Client: The target is an EB domain-containing protein from Strongyloidea.

Target sequence: MTCDGGFCRCPNGLVFAGTQCSQSCPIGYIANNRGVCTRGCQGNQIEVGGECLNHAVAGQPCRVQAQCVGGSSCLRGRCACAQGTIFNGSICVYGRGWLSGSPI

Starting binder: SKKLIREIRMLKWLRKKRKYARIIKRFAKMGLYSKSQIRFLIRWARREIRKLKKYAKKFKKLRKYIKYVLRLMKKALRALIAA

The two are predicted to dock like this:
């Protein structure tokens, strides 16, 4: 591993596999844009700029729009339902249909 | 029996209102609702409070639980008004 300007990188297009430079990452790892092997994003995550961020539902924190699922959008750091919809505990649904009803 | 079916339906409805009251209070406090969503939810919550008061009188067996859900809905309404 060689360091230049405070940044360390493997030479010759090699990737850093935690302890040494090698030709490829171990199973389950993907080289990032710095040439370091990192665990690939899981099914509940999305890759943004070389980083794995968790999916988020309405009410949960977000950094980017792509994190917000279930019909929600990232608004002021939290996922929020669009106008005309409200969060039902899982996804954003149209409120008139979902909130209406009587047990009798 | 028909009486048991009505009680089961009432319990399912009450669990749903409890869930929504909690979500609405949390979202209102976090500022996650638009003005149009707040207006809609205030009208809805006031209607649900009227229903809960009526059902608390009608269903003696479930009265304690209905009153608990009523309290949660009133808290959600207060949070919506404050938002």
């Amino acid at each position: 591993m060689t360091c230049d300007g405070g940044f360390c990188r493997c030479p010759n297009g090699l990737v850093f596999a935690g302890t040494q430079c090698s030709q490829s990452c171990p199973i389950g790892y993907i080289a990032n844009n710095r040439g370091v092997c990192t665990r690939g994003c899981q099914g509940n995550q999305i890759e943004v700029g070389g980083e794995c961020l968790n999916h988020a539902v309405a009410g949960q924190p977000c950094r980017v729009q792509a994190q917000c699922v279930g019909g929600s959008s990232c608004l002021r750091g939290r996922c929020a339902c669009a106008q005309g919809t409200i969060f039902n505990g899982s996804i954003c649904v149209y409120g008139r249909g979902w909130l209406s009803g009587s047990p009798i | 029996s028909k009486k048991l079916i009505r009680e089961i339906r009432m319990l399912k409805w009450l669990r749903k209102k409890r869930k929504y009251a909690r979500i609405i209070k949390r979202f209102a406090k976090m500022g996650l609702y638009s003005k149009s969503q707040i207006r809609f939810l205030i009208r809805w919550a006031r209607r649900e409070i009227r229903k809960l008061k009526k059902y608390a009188k009608k269903f003696k067996k479930l009265r304690k639980y209905i009153k608990y859900v009523l309290r949660l809905m009133k808290k959600a309404l207060r949070a919506l008004i404050a938002a």

Consultant: All the structures and outcomes here are computed predictions rather than measurements.

Client: The first round puts tyrosine in place of the binder's Phe27, which rests against the target's Ala58, Gly59 and Phe87. What happens?

Consultant: Predicted affinity falls sharply, and the model finds no convincing placement for the binder. Tyrosine adds only a hydroxyl, so this largely nonpolar patch may offer it neither room nor a hydrogen-bond partner.

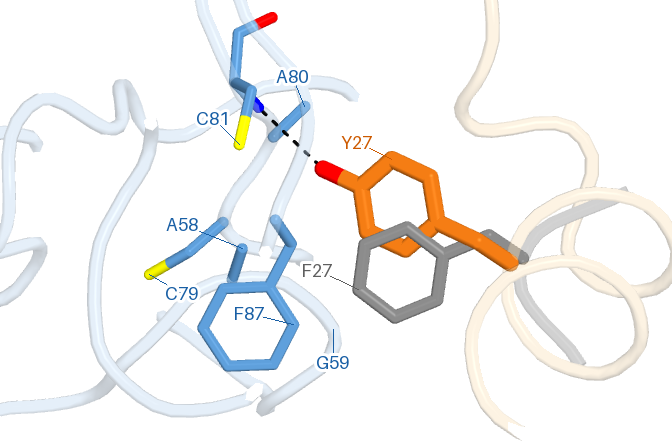
Tyrosine (orange) in place of Phe27 (gray), with target residues in blue, including Ala58, Gly59 and Phe87. These views use one predicted model apiece and draw its polar contacts as dashes; some don't hold up in repeat predictions, and the text doesn't count them.

Client: What about glutamine in place of Phe40? That ring on the binder's second helix lies against the target's Gly95, Arg96 and Leu99.

Consultant: It is predicted to be deleterious. Gln40 makes no lasting contact, and the binder's Gln37 loses its hydrogen bond to the target's Ala82 backbone. A flexible polar side chain probably cannot cover this target helix as a broad hydrophobic ring does.

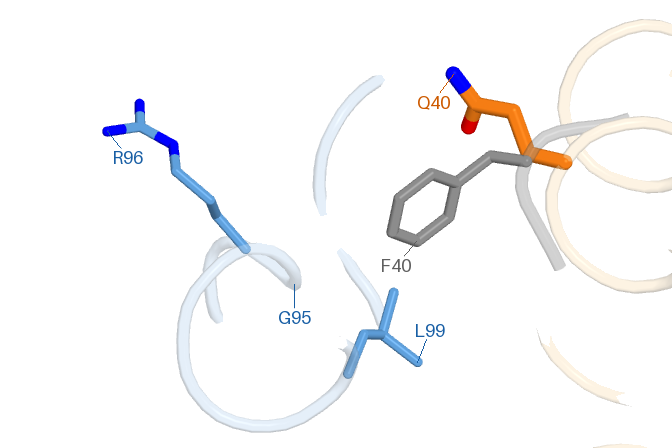
Glutamine in place of Phe40, with the target's Gly95, Arg96 and Leu99.

Client: Next come tyrosine in place of Leu32 and aspartate in place of Tyr55. The loop leucine touches the target's Arg78, while Tyr55 hydrogen-bonds to its Ser102 and leans on Pro103 and Ile104.

Consultant: The pair is expected to hurt badly, leaving no reliable bound arrangement. Trading an aromatic ring for a charge beside proline and isoleucine could be costly, as could crowding the binder's loop, but the effects cannot be separated.

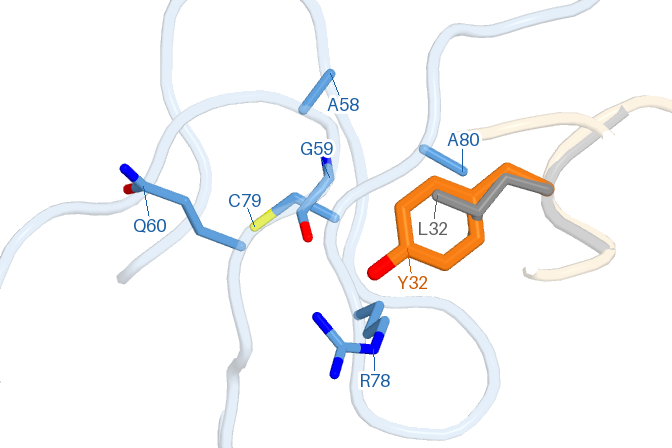
Tyrosine in place of Leu32, overlaid on the earlier design's pose, near the target's Gly59 and Arg78.

Client: And valine in place of Ala76, on the binder's third helix, where it has no regular contact with the target?

Consultant: Predicted affinity increases, and this design becomes the reference. Val76 also stays clear of the target, so contacts do not explain the gain. The larger side chain might improve packing within the binder.

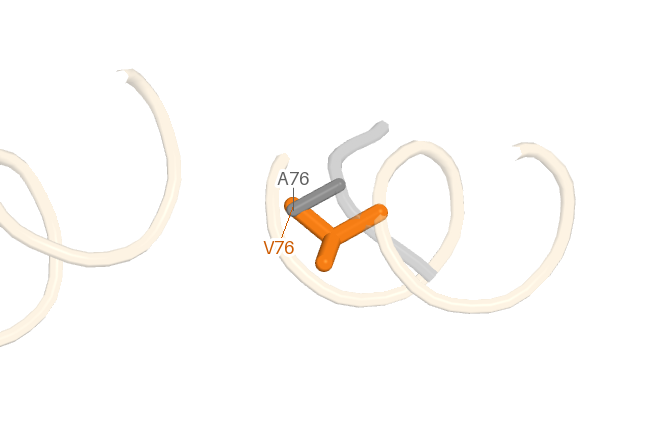
Valine in place of Ala76, with no target residue near enough to show.

Client: How about aspartate in place of Gln37? The glutamine hydrogen-bonds to the backbone of the target's Ala82 and Thr85 and touches Ile86.

Consultant: This is predicted to be neutral, so it is not kept. Asp37 instead sits against the target's Gln83 and hydrogen-bonds to the Gly84 backbone. Elsewhere, the binder's Ile23 settles onto Phe87 and its Phe40 leaves Gly95. One polar attachment seems to substitute for another.

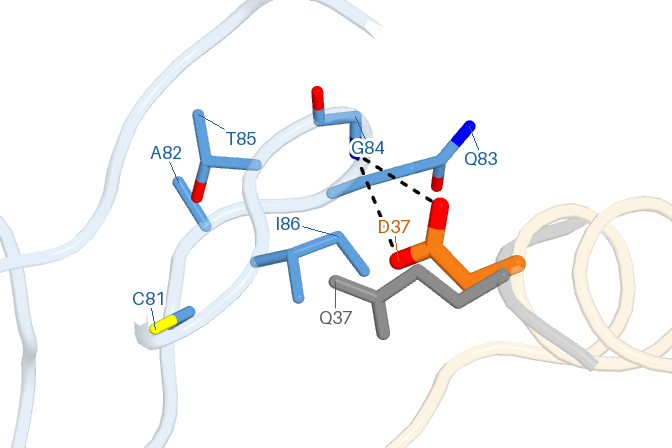
Aspartate in place of Gln37, beside the target's Ala82 through Ile86.

Client: Suppose we have histidine in place of Met30, which lies against Arg78 on a target strand.

Consultant: The binder is far less likely to bind, by the model, and its position becomes uncertain. Flexible methionine may fit along arginine's hydrocarbon stem in a way that a rigid, polar ring cannot.

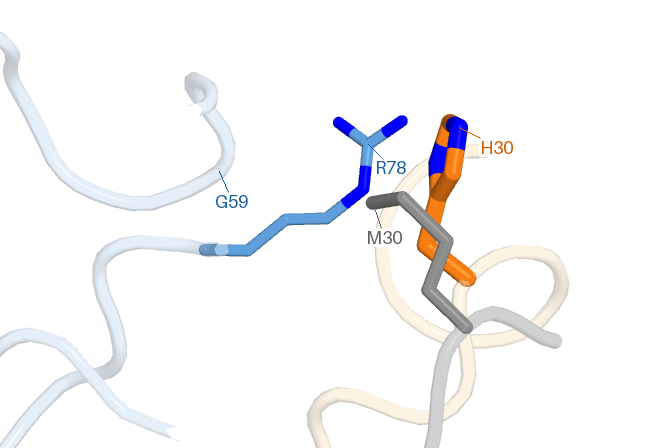
Histidine in place of Met30, with the target's Gly59 and Arg78.

Client: Then histidine in place of Glu48, a second-helix residue that only grazes the target's Leu99 and Ser100?

Consultant: Predicted affinity decreases steeply. His48 still brushes Leu99, and so small a contact change does not account for the drop. Perhaps the negative charge helps stabilize a binder rich in lysine and arginine.

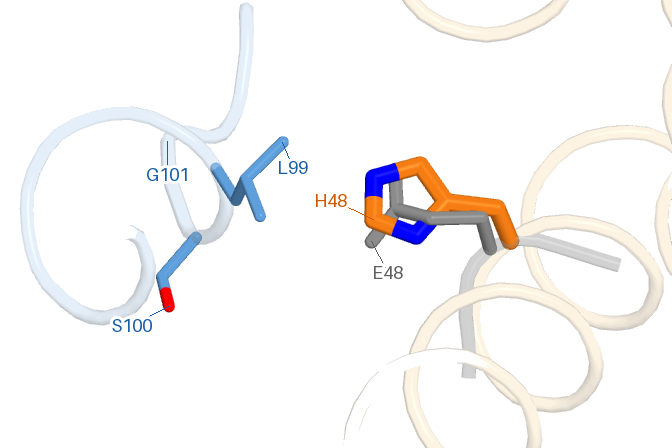
Histidine in place of Glu48, near the target's Leu99, Ser100 and Gly101.

Client: This round combines tyrosine in place of Ile23 with histidine in place of Phe40. Ile23 skims the target's Phe87, Asn88 and Gly89, and Phe40 covers its Gly95, Arg96 and Leu99.

Consultant: Together they are predicted to be strongly deleterious, with no trustworthy complex. A more polar residue at binder position 40 may be a liability, as with glutamine, but the bulk of Tyr23 could also be responsible.

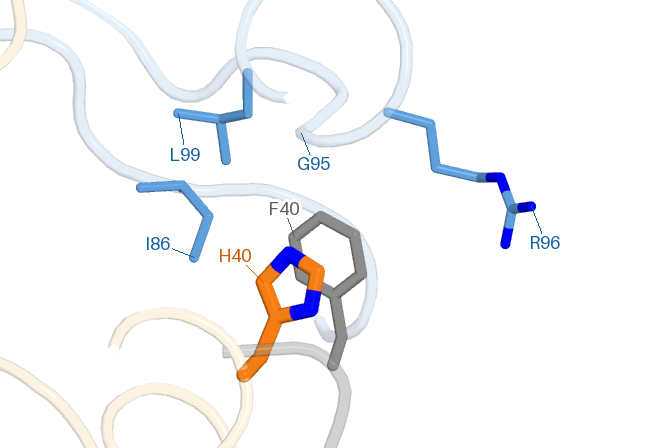
Histidine in place of Phe40, with the target's Ile86, Gly95, Arg96 and Leu99.

Client: What of tyrosine in place of Leu32, now with proline in place of Gln37? In the reference, Leu32 lightly touches the target's Gly59 and Arg78 through Ala80. Gln37 bonds to the target's Ala82 and Thr85 backbone and contacts Ile86.

Consultant: The combination is expected to hurt. Tyr32 meets the target's Gly59 and Phe87, while Pro37 keeps only Ile86. The first helix appears to shift: the binder's Phe27 leaves Ala58 and Gly59 for Gly89, its Met30 leaves Arg78, and its Ile24 reaches Trp98 and Leu99. Either that displacement or proline's missing hydrogen bonds could explain the loss.

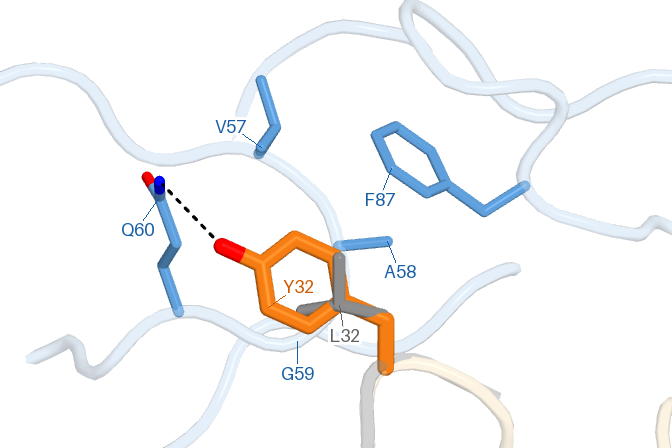
Tyrosine in place of Leu32, with the old binder overlaid on the new pose, near the target's Gly59 and Phe87.

Client: How does phenylalanine in place of Tyr20 fare? This first-helix tyrosine presses against the target's Trp98 and Leu99.

Consultant: Predicted affinity falls. Phe20 keeps those contacts and adds Asn88, and the binder's Lys16 reaches Trp98, though its Gln37 loses Ile86. Since the ring's packing survives, the missing hydroxyl suggests that a polar group is useful here.

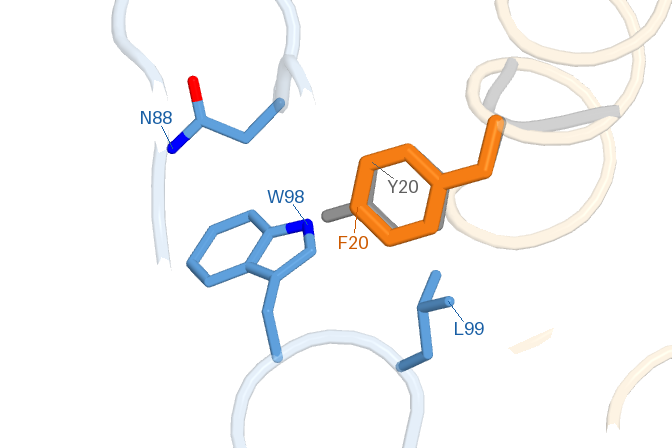
Phenylalanine in place of Tyr20, with the target's Asn88, Trp98 and Leu99.

Client: Take tyrosine in place of both Met10 and Trp13. Met10 touches the target's Pro103, while Trp13 lies along its Gly101 through Pro103 and hydrogen-bonds to the Gly101 backbone.

Consultant: The model makes binding much less likely and cannot settle on a bound position. Tyrosine may fail to reproduce tryptophan's broad face and hydrogen-bond geometry, or may crowd binder position 10. Neither edit can be blamed individually.

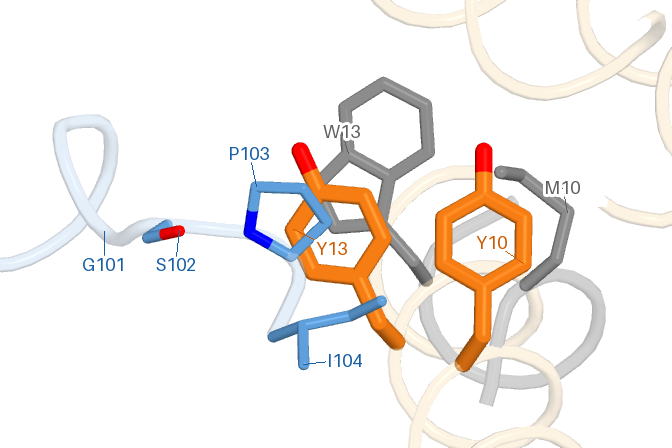
Tyrosines in place of Met10 and Trp13, along the target's Gly101 through Ile104.

Client: And glutamine in place of Tyr20, the ring against the target's Trp98 and Leu99?

Consultant: It is predicted to be beneficial and joins Val76 in the reference. Gln20 retains both contacts and hydrogen-bonds to the Trp98 backbone. The binder's Lys16 now touches Trp98 and bonds to its backbone too, and Ile23 meets Phe87, although Gln37 loses Ala82 and both Gln37 and Leu41 lose Ile86. Taken with phenylalanine, this suggests that a hydrogen-bond donor matters more here than a ring.

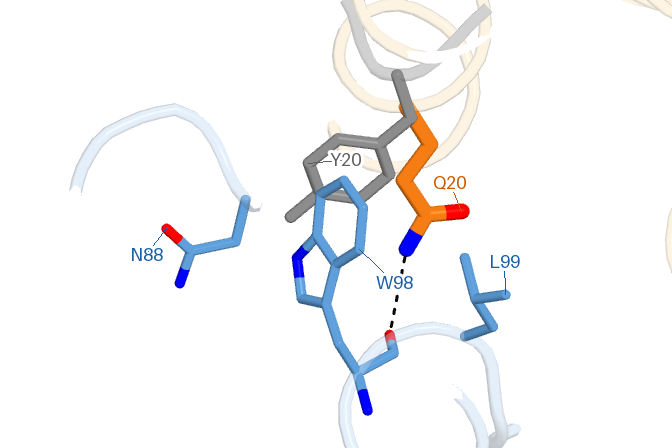
Glutamine in place of Tyr20, with the target's Asn88, Trp98 and Leu99.

Client: Now tyrosine in place of Lys25, plus aspartate in place of Gln37. Lys25 has no persistent target contact, and Gln37 currently hydrogen-bonds to the target's Thr85 backbone.

Consultant: Predicted affinity rises, and both edits enter the reference. Tyr25 stays off the target, while Asp37 again touches Gln83 and bonds to the Gly84 backbone. The binder's Arg9 gains a hydrogen bond to the Pro103 backbone, its Lys51 replaces Tyr55 in bonding to Ser102, and its Ile23 loses Trp98. Aspartate alone looked neutral earlier, but that design lacked Gln20, so the credit remains unassigned.

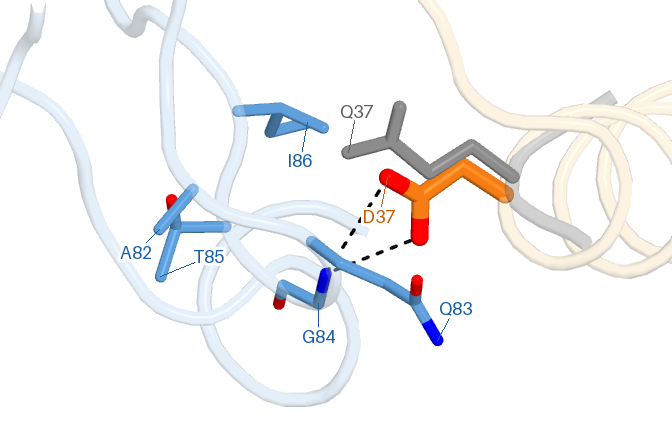
Aspartate in place of Gln37, alongside the target's Gln83, Gly84 and Thr85.

Client: What about histidine in place of Asp37, with its hold on the target's Gln83 and Gly84?

Consultant: That is expected to hurt. His37 preserves both interactions and adds a hydrogen bond to the target's Thr85 backbone, while the binder's distant Arg9 loses its bond to Pro103. The local contacts offer no explanation, and show that an extra hydrogen bond need not raise predicted affinity.

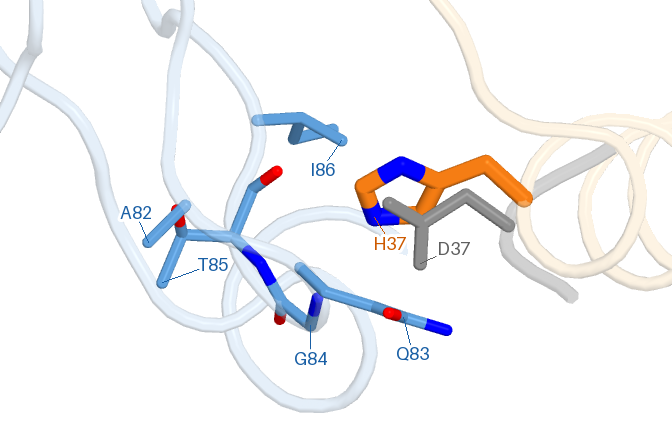
Histidine in place of Asp37, with the target's Gln83, Gly84 and Thr85.

Client: And isoleucine in place of Leu41, which is only just in reach of the target's Leu99?

Consultant: Predicted affinity is essentially unchanged, and the reference stands. Ile41 grazes the target's Ile86 and Leu99, while the binder's Arg9 and Lys17 lose their bonds to the Pro103 and Leu99 backbones. Such a peripheral position apparently accepts either hydrophobic shape.

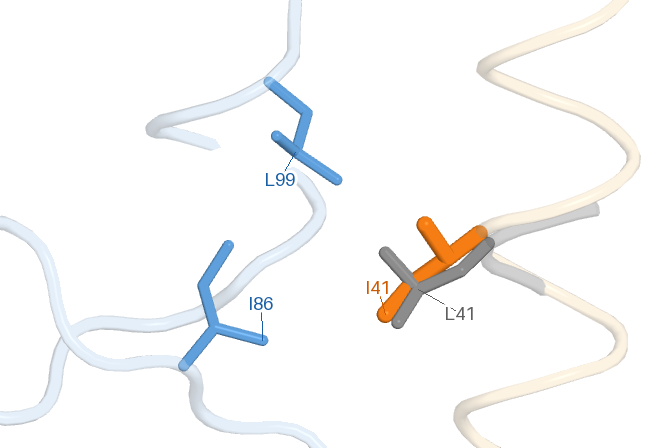
Isoleucine in place of Leu41, near the target's Ile86 and Leu99.

Client: What does leucine in place of Met10 do, where methionine rests on the target's Pro103?

Consultant: It is predicted to be neutral and is not carried forward. Leu10 keeps the contact, so either nonpolar chain seems adequate. The binder's Arg9 again loses its bond to Pro103, suggesting that this bond contributes little.

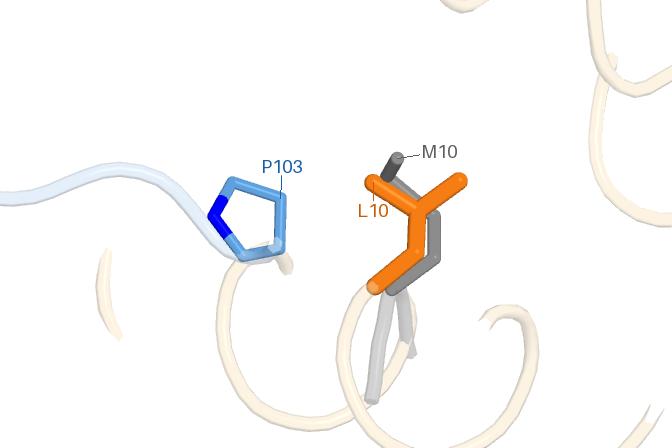
Leucine in place of Met10, with the target's Pro103.

Client: Which design comes out best overall?

Consultant: The one carrying Gln20, Tyr25, Asp37 and Val76. Its predicted affinity is far above the starting binder's, and its interface is modelled with confidence.

Final binder: SKKLIREIRMLKWLRKKRKQARIIYRFAKMGLYSKSDIRFLIRWARREIRKLKKYAKKFKKLRKYIKYVLRLMKKVLRALIAA

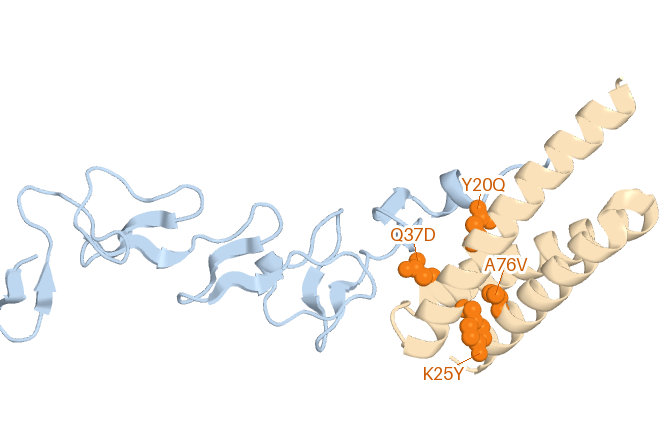
The final complex, with the target pale blue, the binder pale orange and side chains that differ from the start as orange spheres.

Client: So what does this target want from a binder?

Consultant: The predictions favor hydrophobic coverage of several patches: binder Phe27 against the target's Ala58, Gly59 and Phe87, Met30 along its Arg78, and Phe40 over its Gly95, Arg96 and Leu99. The binder's Trp13, Trp44, Tyr55 and Phe59 line the target's tail from Leu99 to Ile104, although none was edited alone. Binder position 10 accepts methionine or leucine, and position 41 leucine or isoleucine.

They also favor polar side chains that reach the target's backbone: binder Gln20 at Trp98, and aspartate or glutamine at position 37 by the Gln83 loop. Val76 and Glu48 are preferred despite little or no target contact, while Tyr25's own contribution is unresolved.

The predictions argue against adding polarity at binder positions 27, 30 and 40, a purely nonpolar ring at 20, and histidine at 37 or 48.